# Tuning a minibinder for the UPF0122 protein GT589_05385

The target was the UPF0122 protein GT589_05385 from Peptoclostridium.

Target sequence: MDLDKVVEISVLYDFYGGLLTDKQRDVVNLYYNEDYSLSEISENLQISRQAVYDTLKRAVKILKEYECKLKLLEKLYARNDLVEEINEGLAQLGEMTENTGCSEMADLIQRLKDCCRELLK

Starting minibinder: SAKEEMRRRLREIYEERVREKIEEYAGQLTGSGADEMRRYIEVYAGRIYRRFQRKAKKVDEDDLEDLKEEFVRELREMFPAARAFLEKLLASQ

Backbone model:
Amino acid sequence: MDLDKVVEISVLYDFYGGLLTDKQRDVVNLYYNEDYSLSEISENLQISRQAVYDTLKRAVKILKEYECKLKLLEKLYARNDLVEEINEGLAQLGEMTENTGCSEMADLIQRLKDCCRELLK
Amino acid sequence: SAKEEMRRRLREIYEERVREKIEEYAGQLTGSGADEMRRYIEVYAGRIYRRFQRKAKKVDEDDLEDLKEEFVRELREMFPAARAFLEKLLASQ
């Protein structure tokens, strides 16, 4: 995984944002997803800039700690890599069986490819 | 209203440009790399888009066309960095 820092936090928020307090969710969302400045968040939520910064710092730490323990993002990417390997194998099978003329085999291969497409979503 | 029409135009520009770049850049990758590239474009373009949606609510109607031109420019200016990220992902693939 080689994610940009802003992208990383936005993705972790998608997975773990529900585990943050309401205040933490609001601050993280406004800063990382909505591109608010600290001053704009301070004004919007009627808290000091220092309170905004402290809330962000703590929320980011919590998001990273959940990923360290649960690894949902890591597991999603690992699963997607495996599904892509399966998809590549199915394409190779399609080529290897092309000259057989077996329509049942072609249909099965296509159905398995469709399953891979659904898993990658 | 002129502001509501402009906000709809900004949305259409955003959706078309993001779709085009995701197809162009993420389409060159597979598996987790494609997903990372898609997320990169969505996150950064989405931040620009949401900021300009807020600006469109506040600016004077005489400034709406200038705002749109600024939005298009900022979207265009983010894609060189997105291209650099794509190249980094391709090198690791």

All structures and binding outcomes here are computational predictions, and none has been measured.

## Along the binder's second helix

The first variant changed G to Q at position 31, E to A at position 36 and R to K at position 47. The binder's G31 had grazed the target's N80, D81 and E84, and its E36 lay against the target's L3 and Y77. Its R47 touched the target's V6, Y32 and N33, hydrogen-bonded to the backbone of Y31 and Y32, and formed a salt bridge with D35.

Engineered into the starting design, these changes loosened predicted binding. K47 kept the polar bonds but lost the packing, Q31 met the target's E84, and A36 reached only its M1. The binder's T30 and S32 also lost contacts, so no single change could be blamed.

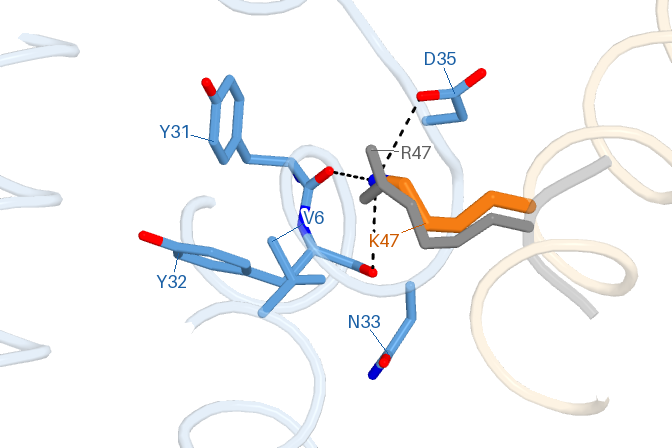
R to K at position 47 near the target's Y31, Y32 and D35, with the old side chain gray, the new one orange and target residues blue. Dashes in these pictures mark polar contacts in a single prediction; only those that persist from model to model count as bonds in the text.

Next came R to Q at position 39, R to K at position 50 and R to K at position 54. R39 had rested on the target's V11, R50 engaged its N33 and E34, and R54 bonded to its E34 and D35 backbone while touching Y36. This variant was expected to bind far less tightly than the current lead, still the starting design. No reliable complex emerged. Lysine keeps arginine's charge but offers fewer hydrogen bonds, which may have mattered, though the changes were not separated.

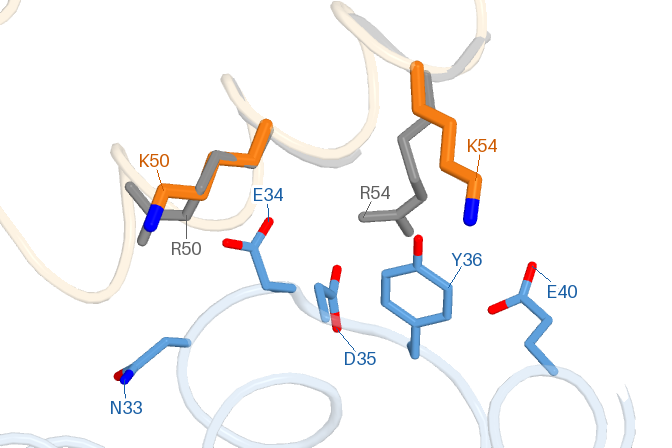
R to K at positions 50 and 54, overlaid on the earlier pose near the target's N33 to Y36.

The binder's Y44 hydrogen-bonded to the target's D4 and lay across D4, V6 and V7. Following a change of Y to F at position 44, the target was predicted to be bound worse than by the current lead. F44 touched only the target's L3. Removing the hydroxyl probably let the ring shift, with nothing replacing the bond to D4.

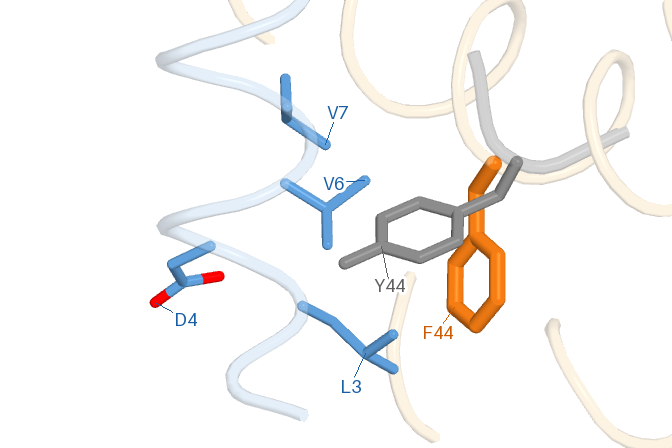
Y to F at position 44, beside the target's L3, D4, V6 and V7.

Another variant combined Y to F at position 40, R to Y at position 47 and K to R at position 88. Y40 had covered the target's D4 and V7, R47 held its Y31 to D35 stretch, and K88 brushed its D2. Together they greatly loosened modelled binding, leaving no dependable pose. Tyrosine cannot replace a salt bridge, making position 47 a plausible but unproven culprit.

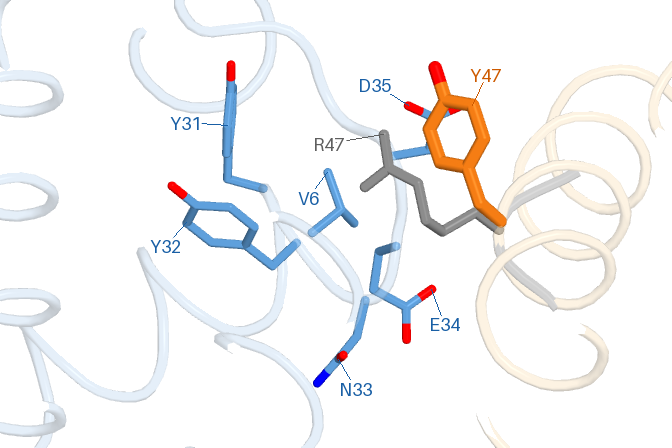
R to Y at position 47, overlaid on the earlier pose near the target's V6 and Y31 to D35.

R to A at position 47 then came alone, removing the side chain that reached the target's V6, Y31, Y32, N33 and D35. The variant was expected to bind far less tightly than the current lead, and it could not be docked with confidence. Arginine seemed to serve as an anchor here, supplying packing, backbone hydrogen bonds and charge pairing all at once.

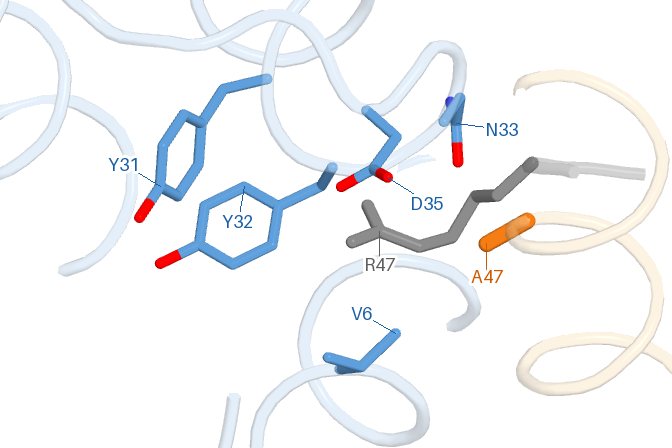
R to A at position 47, with the target's V6, Y31, Y32, N33 and D35.

The binder's R54 bonded to the backbone of the target's E34 and D35 and leaned on Y36. Following R to I at position 54, the target was predicted to be bound much worse, with no credible pose. Isoleucine's short, nonpolar side chain donates no hydrogen bonds, which likely left this acidic turn without a partner.

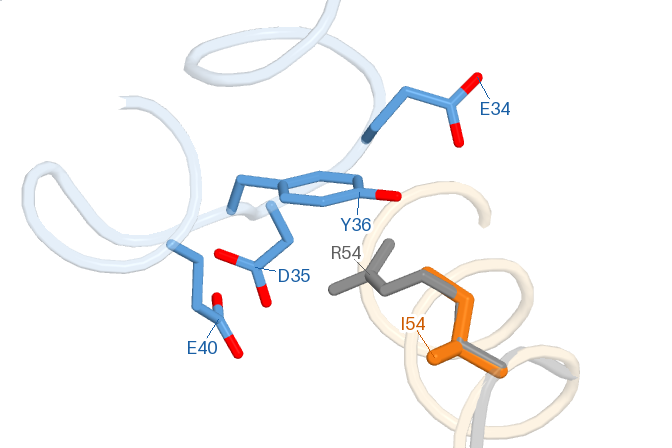
R to I at position 54, overlaid on the earlier pose near the target's E34, D35 and Y36.

## The edges of the interface

The next changes were G to Y at position 31, S to K at position 32 and Y to F at position 40. G31 had skimmed the target's N80, D81 and E84, S32 touched its Y77 and hydrogen-bonded to D81, and Y40 covered its D4 and V7. In the current lead, the trio loosened predicted binding. The new Y31 reached the target's N80, E84 and L120, and F40 met its L3 and V7. However, K32 made no bonds to the target's D81, and the binder's T30 left E84. The added bulk may not have repaid those losses.

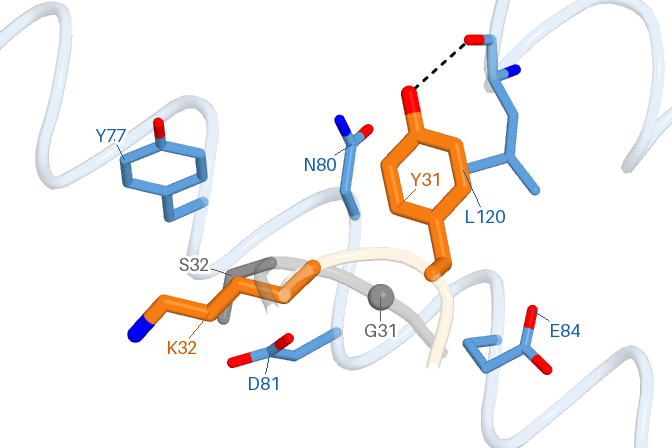
G to Y at position 31 and S to K at position 32, near the target's Y77, N80, D81, E84 and L120.

On the binder's third helix, F85 made only glancing contact with the target's D2. The variant with F to M at position 85 was expected to bind about as well as the current lead, and it was not kept. M85 just grazed the target's D4, so neither nonpolar residue seemed to offer this acidic edge much.

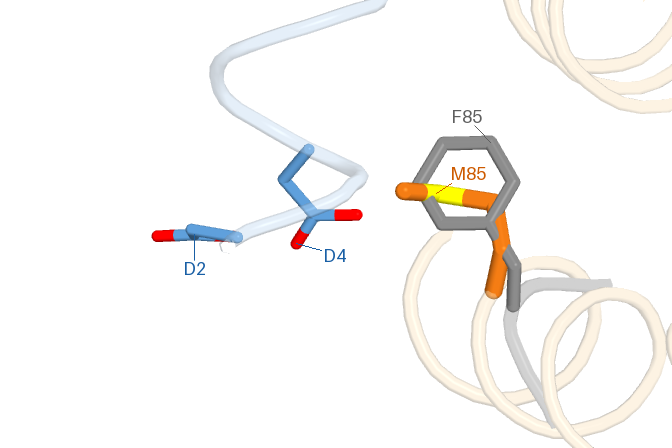
F to M at position 85, near the target's D2 and D4.

## Around the target's Y77

The binder's E36 sat against the target's L3 and Y77. Following E to I at position 36, the target was predicted to be bound better, and this variant became the current lead. I36 kept both contacts and added the target's M1. A branched hydrocarbon probably suited these largely nonpolar neighbors better than a carboxylate, which is costly to shield from water.

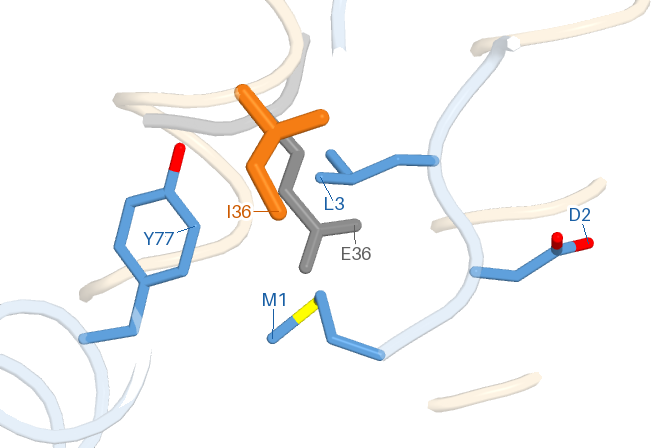
E to I at position 36, among the target's M1, L3 and Y77.

In that lead, the binder's R39 touched the target's V11 and formed a salt bridge with D14. Introduced on its own, R to Q at position 39 tightened predicted binding and was carried forward. Q39 gave up the salt bridge but stayed on the target's V11, and it both touched and hydrogen-bonded to Y77. The binder's I36 lost the target's M1. A compact, neutral amide apparently fitted better than a long charged side chain. This also suggested that the earlier setback involving Q39 owed more to the accompanying lysines.

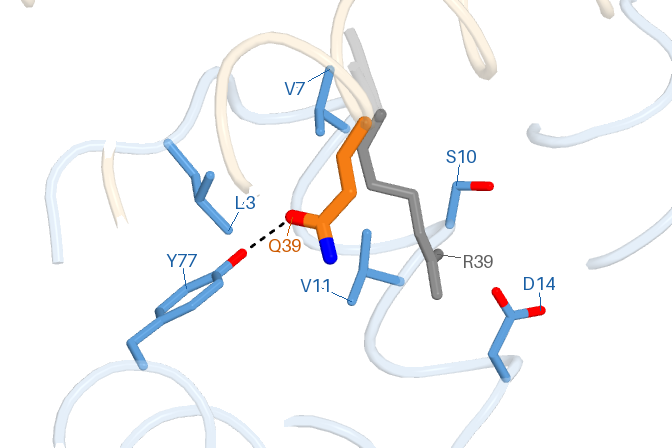
R to Q at position 39, with the target's V11, D14 and Y77.

Then came S to Y at position 32, Q to V at position 39 and R to H at position 47. S32 had bonded to the target's D81, Q39 to its Y77, and R47 to its Y31, Y32 and D35. This variant was expected to bind far less tightly than the current lead, and its placement was unresolved. Disturbing polar contacts at both ends and the middle of the interface could explain that, without singling out any change.

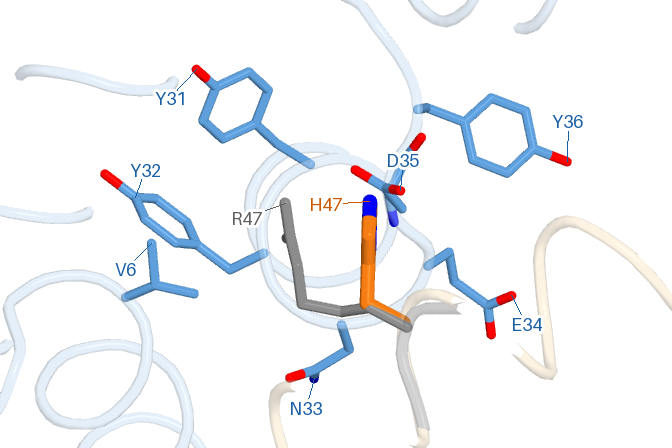
R to H at position 47, overlaid on the earlier pose near the target's V6 and Y31 to Y36.

Q to L at position 39 altered only the residue bridging the target's V11 and Y77. Following this change, the target was predicted to be bound much worse. L39 kept V11 but lost Y77 entirely. The binder's T30 also slipped off the target's E84, and gains by I36 at the target's M1 and by R50 at its E34 did not compensate. Leucine is close to glutamine in size, so the position likely needed a polar tip, which arginine had also supplied.

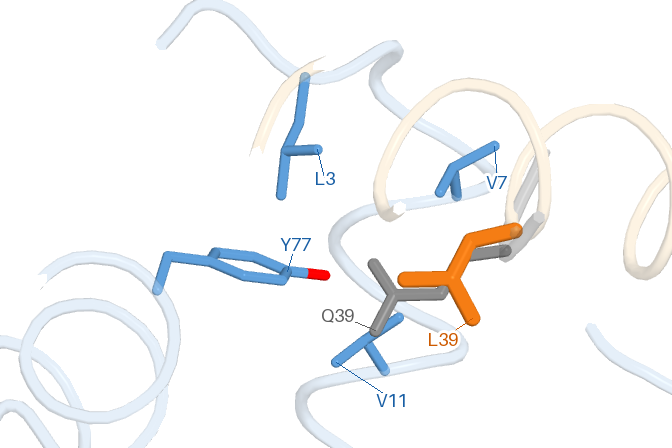
Q to L at position 39, near the target's V11 and Y77.

A further variant carried Q to F at position 39, R to A at position 47 and R to P at position 50. Those residues had engaged the target's V11 and Y77, its Y31 to D35 stretch, and its N33 and E34, respectively. The combination sharply loosened modelled binding and gave no trustworthy complex. A47 had already been very costly alone, so little could be learned about the others, although proline tends to disrupt helices.

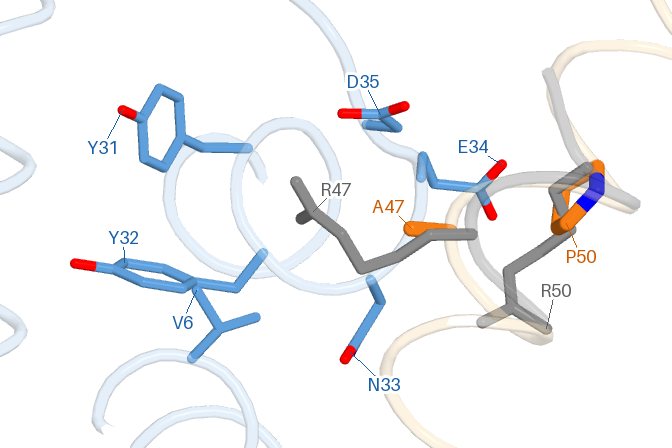
R to A at position 47 and R to P at position 50, overlaid on the earlier pose near the target's Y31 to D35.

The next set was S to P at position 32, D to E at position 35 and R to K at position 50. The binder's S32 and D35 both touched the target's Y77 and hydrogen-bonded to its D81 and N80, respectively, while R50 bonded to its N33 backbone and touched E34. The variant was expected to bind less tightly than the current lead. All three replacements still touched the target, but none retained those hydrogen bonds, a likely shared cause. Proline, notably, has neither a hydroxyl nor a backbone NH to donate.

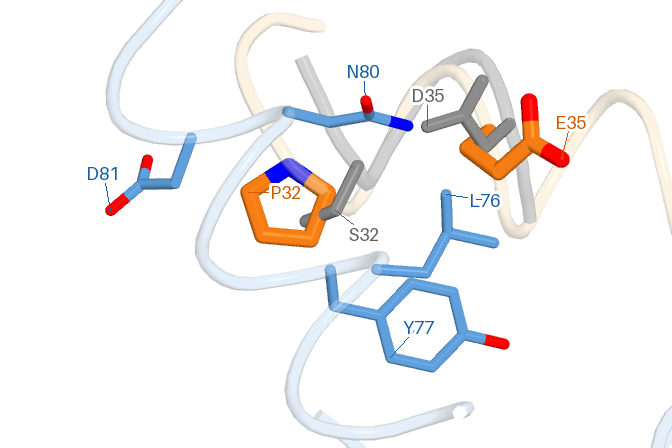
S to P at position 32 and D to E at position 35, near the target's L76, Y77, N80 and D81.

## The target's first helix and its neighbors

The binder's Y44 still bonded to the target's D4 and covered V6 and V7. Following Y to K at position 44, the target was predicted to be bound far worse, and no convincing pose was found. Despite the nearby acid, a charge probably sat poorly against the target's valines.

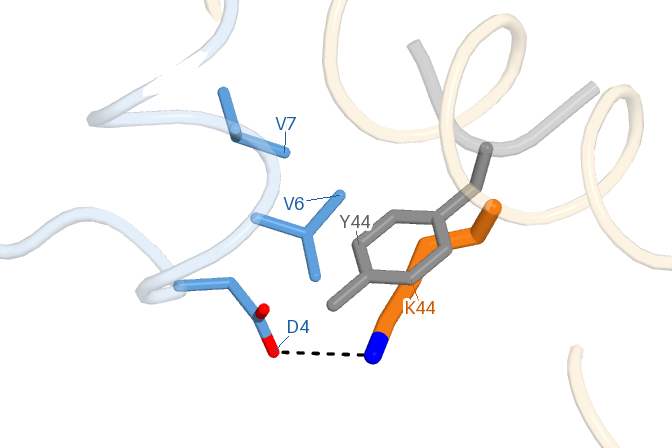
Y to K at position 44, beside the target's D4, V6 and V7.

Another variant brought D to L at position 35, Y to L at position 44 and F to K at position 85. The binder's D35 had engaged the target's Y77 and N80, Y44 its D4, V6 and V7, and F85 had brushed its D2. Engineered into the current lead, these changes tightened predicted binding, and all were kept.

L35 nestled against the target's L76 and Y77, L44 met its L3 and V7, and K85 formed a salt bridge with its D4. The binder's R51 also gained packing against the target's D35. No change was isolated, but K85 may have taken over at D4, freeing position 44 to be purely nonpolar. The earlier F44 variant had no such help.

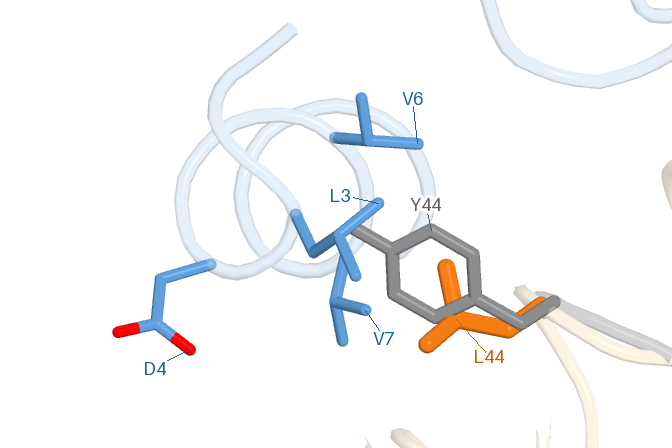
Y to L at position 44, with the target's L3, D4, V6 and V7.

By now the binder's I36 touched only the target's Y77. The variant with I to V at position 36 was expected to bind about as well as the current lead, which stayed unchanged. V36 kept that contact, suggesting that isoleucine's extra carbon added little in this setting.

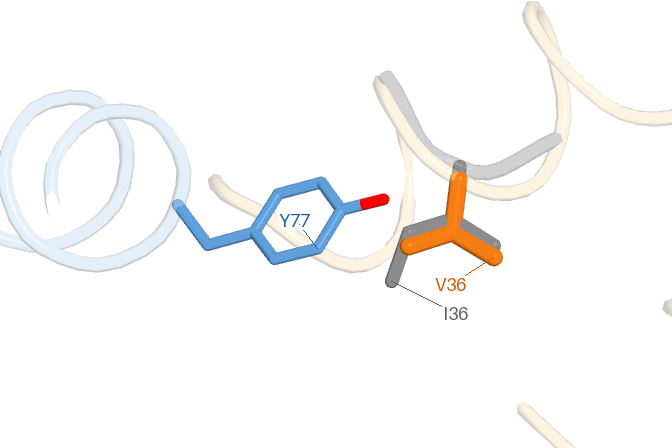
I to V at position 36, next to the target's Y77.

The binder's neighboring M37 had no consistent contact with the target. Following M to L at position 37, the target was predicted to be bound about equally well, and the change was not adopted. L37 also stayed clear of the interface, which probably explained the indifference.

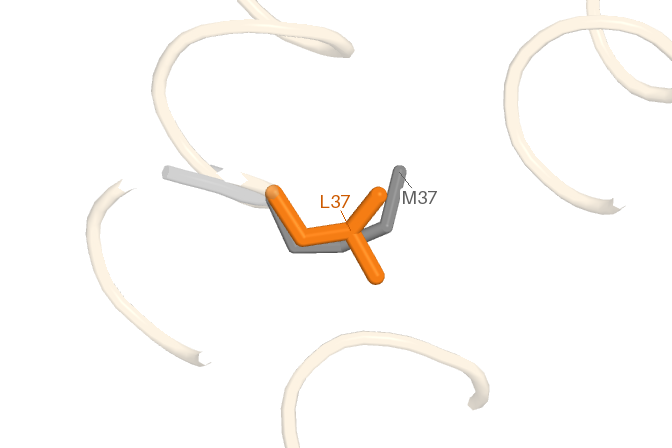
M to L at position 37, with no target residue close enough to draw.

## The target's acidic turn

R to P at position 54 replaced a residue that now held the target's E34 through a backbone hydrogen bond and a salt bridge, and touched its Y36. In the current lead, the change greatly loosened predicted binding. P54 made no lasting contact, and the binder's R47 lost its bond to the target's Y31 and its packing against Y32. As with isoleucine, losing arginine's polar reach was the likely problem, perhaps compounded by proline distorting the helix.

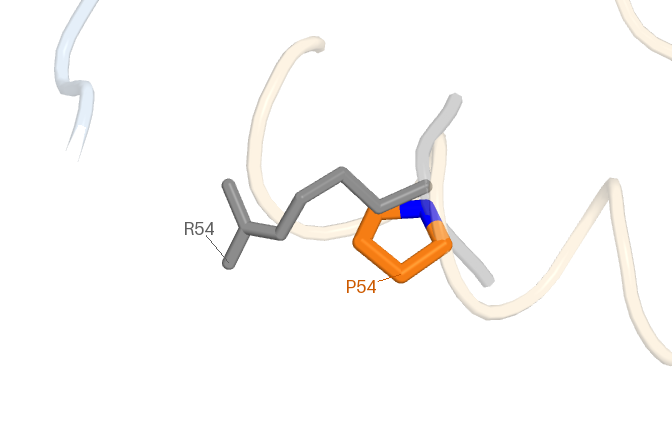
R to P at position 54, with the old binder laid onto the new pose and no target residue close enough to draw.

## What this target wants

The best design carried D to L at position 35, E to I at position 36, R to Q at position 39, Y to L at position 44 and F to K at position 85. It had a confidently modelled interface and was predicted to bind far better than the start.

Final sequence: SAKEEMRRRLREIYEERVREKIEEYAGQLTGSGALIMRQYIEVLAGRIYRRFQRKAKKVDEDDLEDLKEEFVRELREMFPAARAKLEKLLASQ

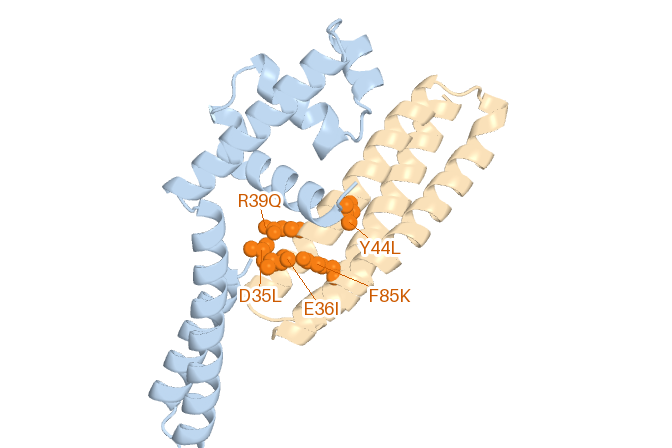
The whole final complex, with the target pale blue, the binder pale orange and the changed side chains as orange spheres.

The predictions favored arginines facing the target's Y31 to Y36 stretch. Binder positions 47 and 54 had the clearest support, since single replacements at either were very costly. R50 and R51 added contacts there but were never tested alone.

Along the nonpolar surface, they favored isoleucine or valine at binder position 36 and a polar glutamine at 39, both against the target's Y77. Leucines at binder positions 35 and 44 and lysine at 85 were favored as a group. The unchanged Y40 and V43 covered the target's V7, while the small S32 hydrogen-bonded to its D81.

The predictions argued against giving up the anchoring arginines, making binder position 39 purely nonpolar, placing lysine at 44, or removing that position's bond to the target's D4 without a replacement.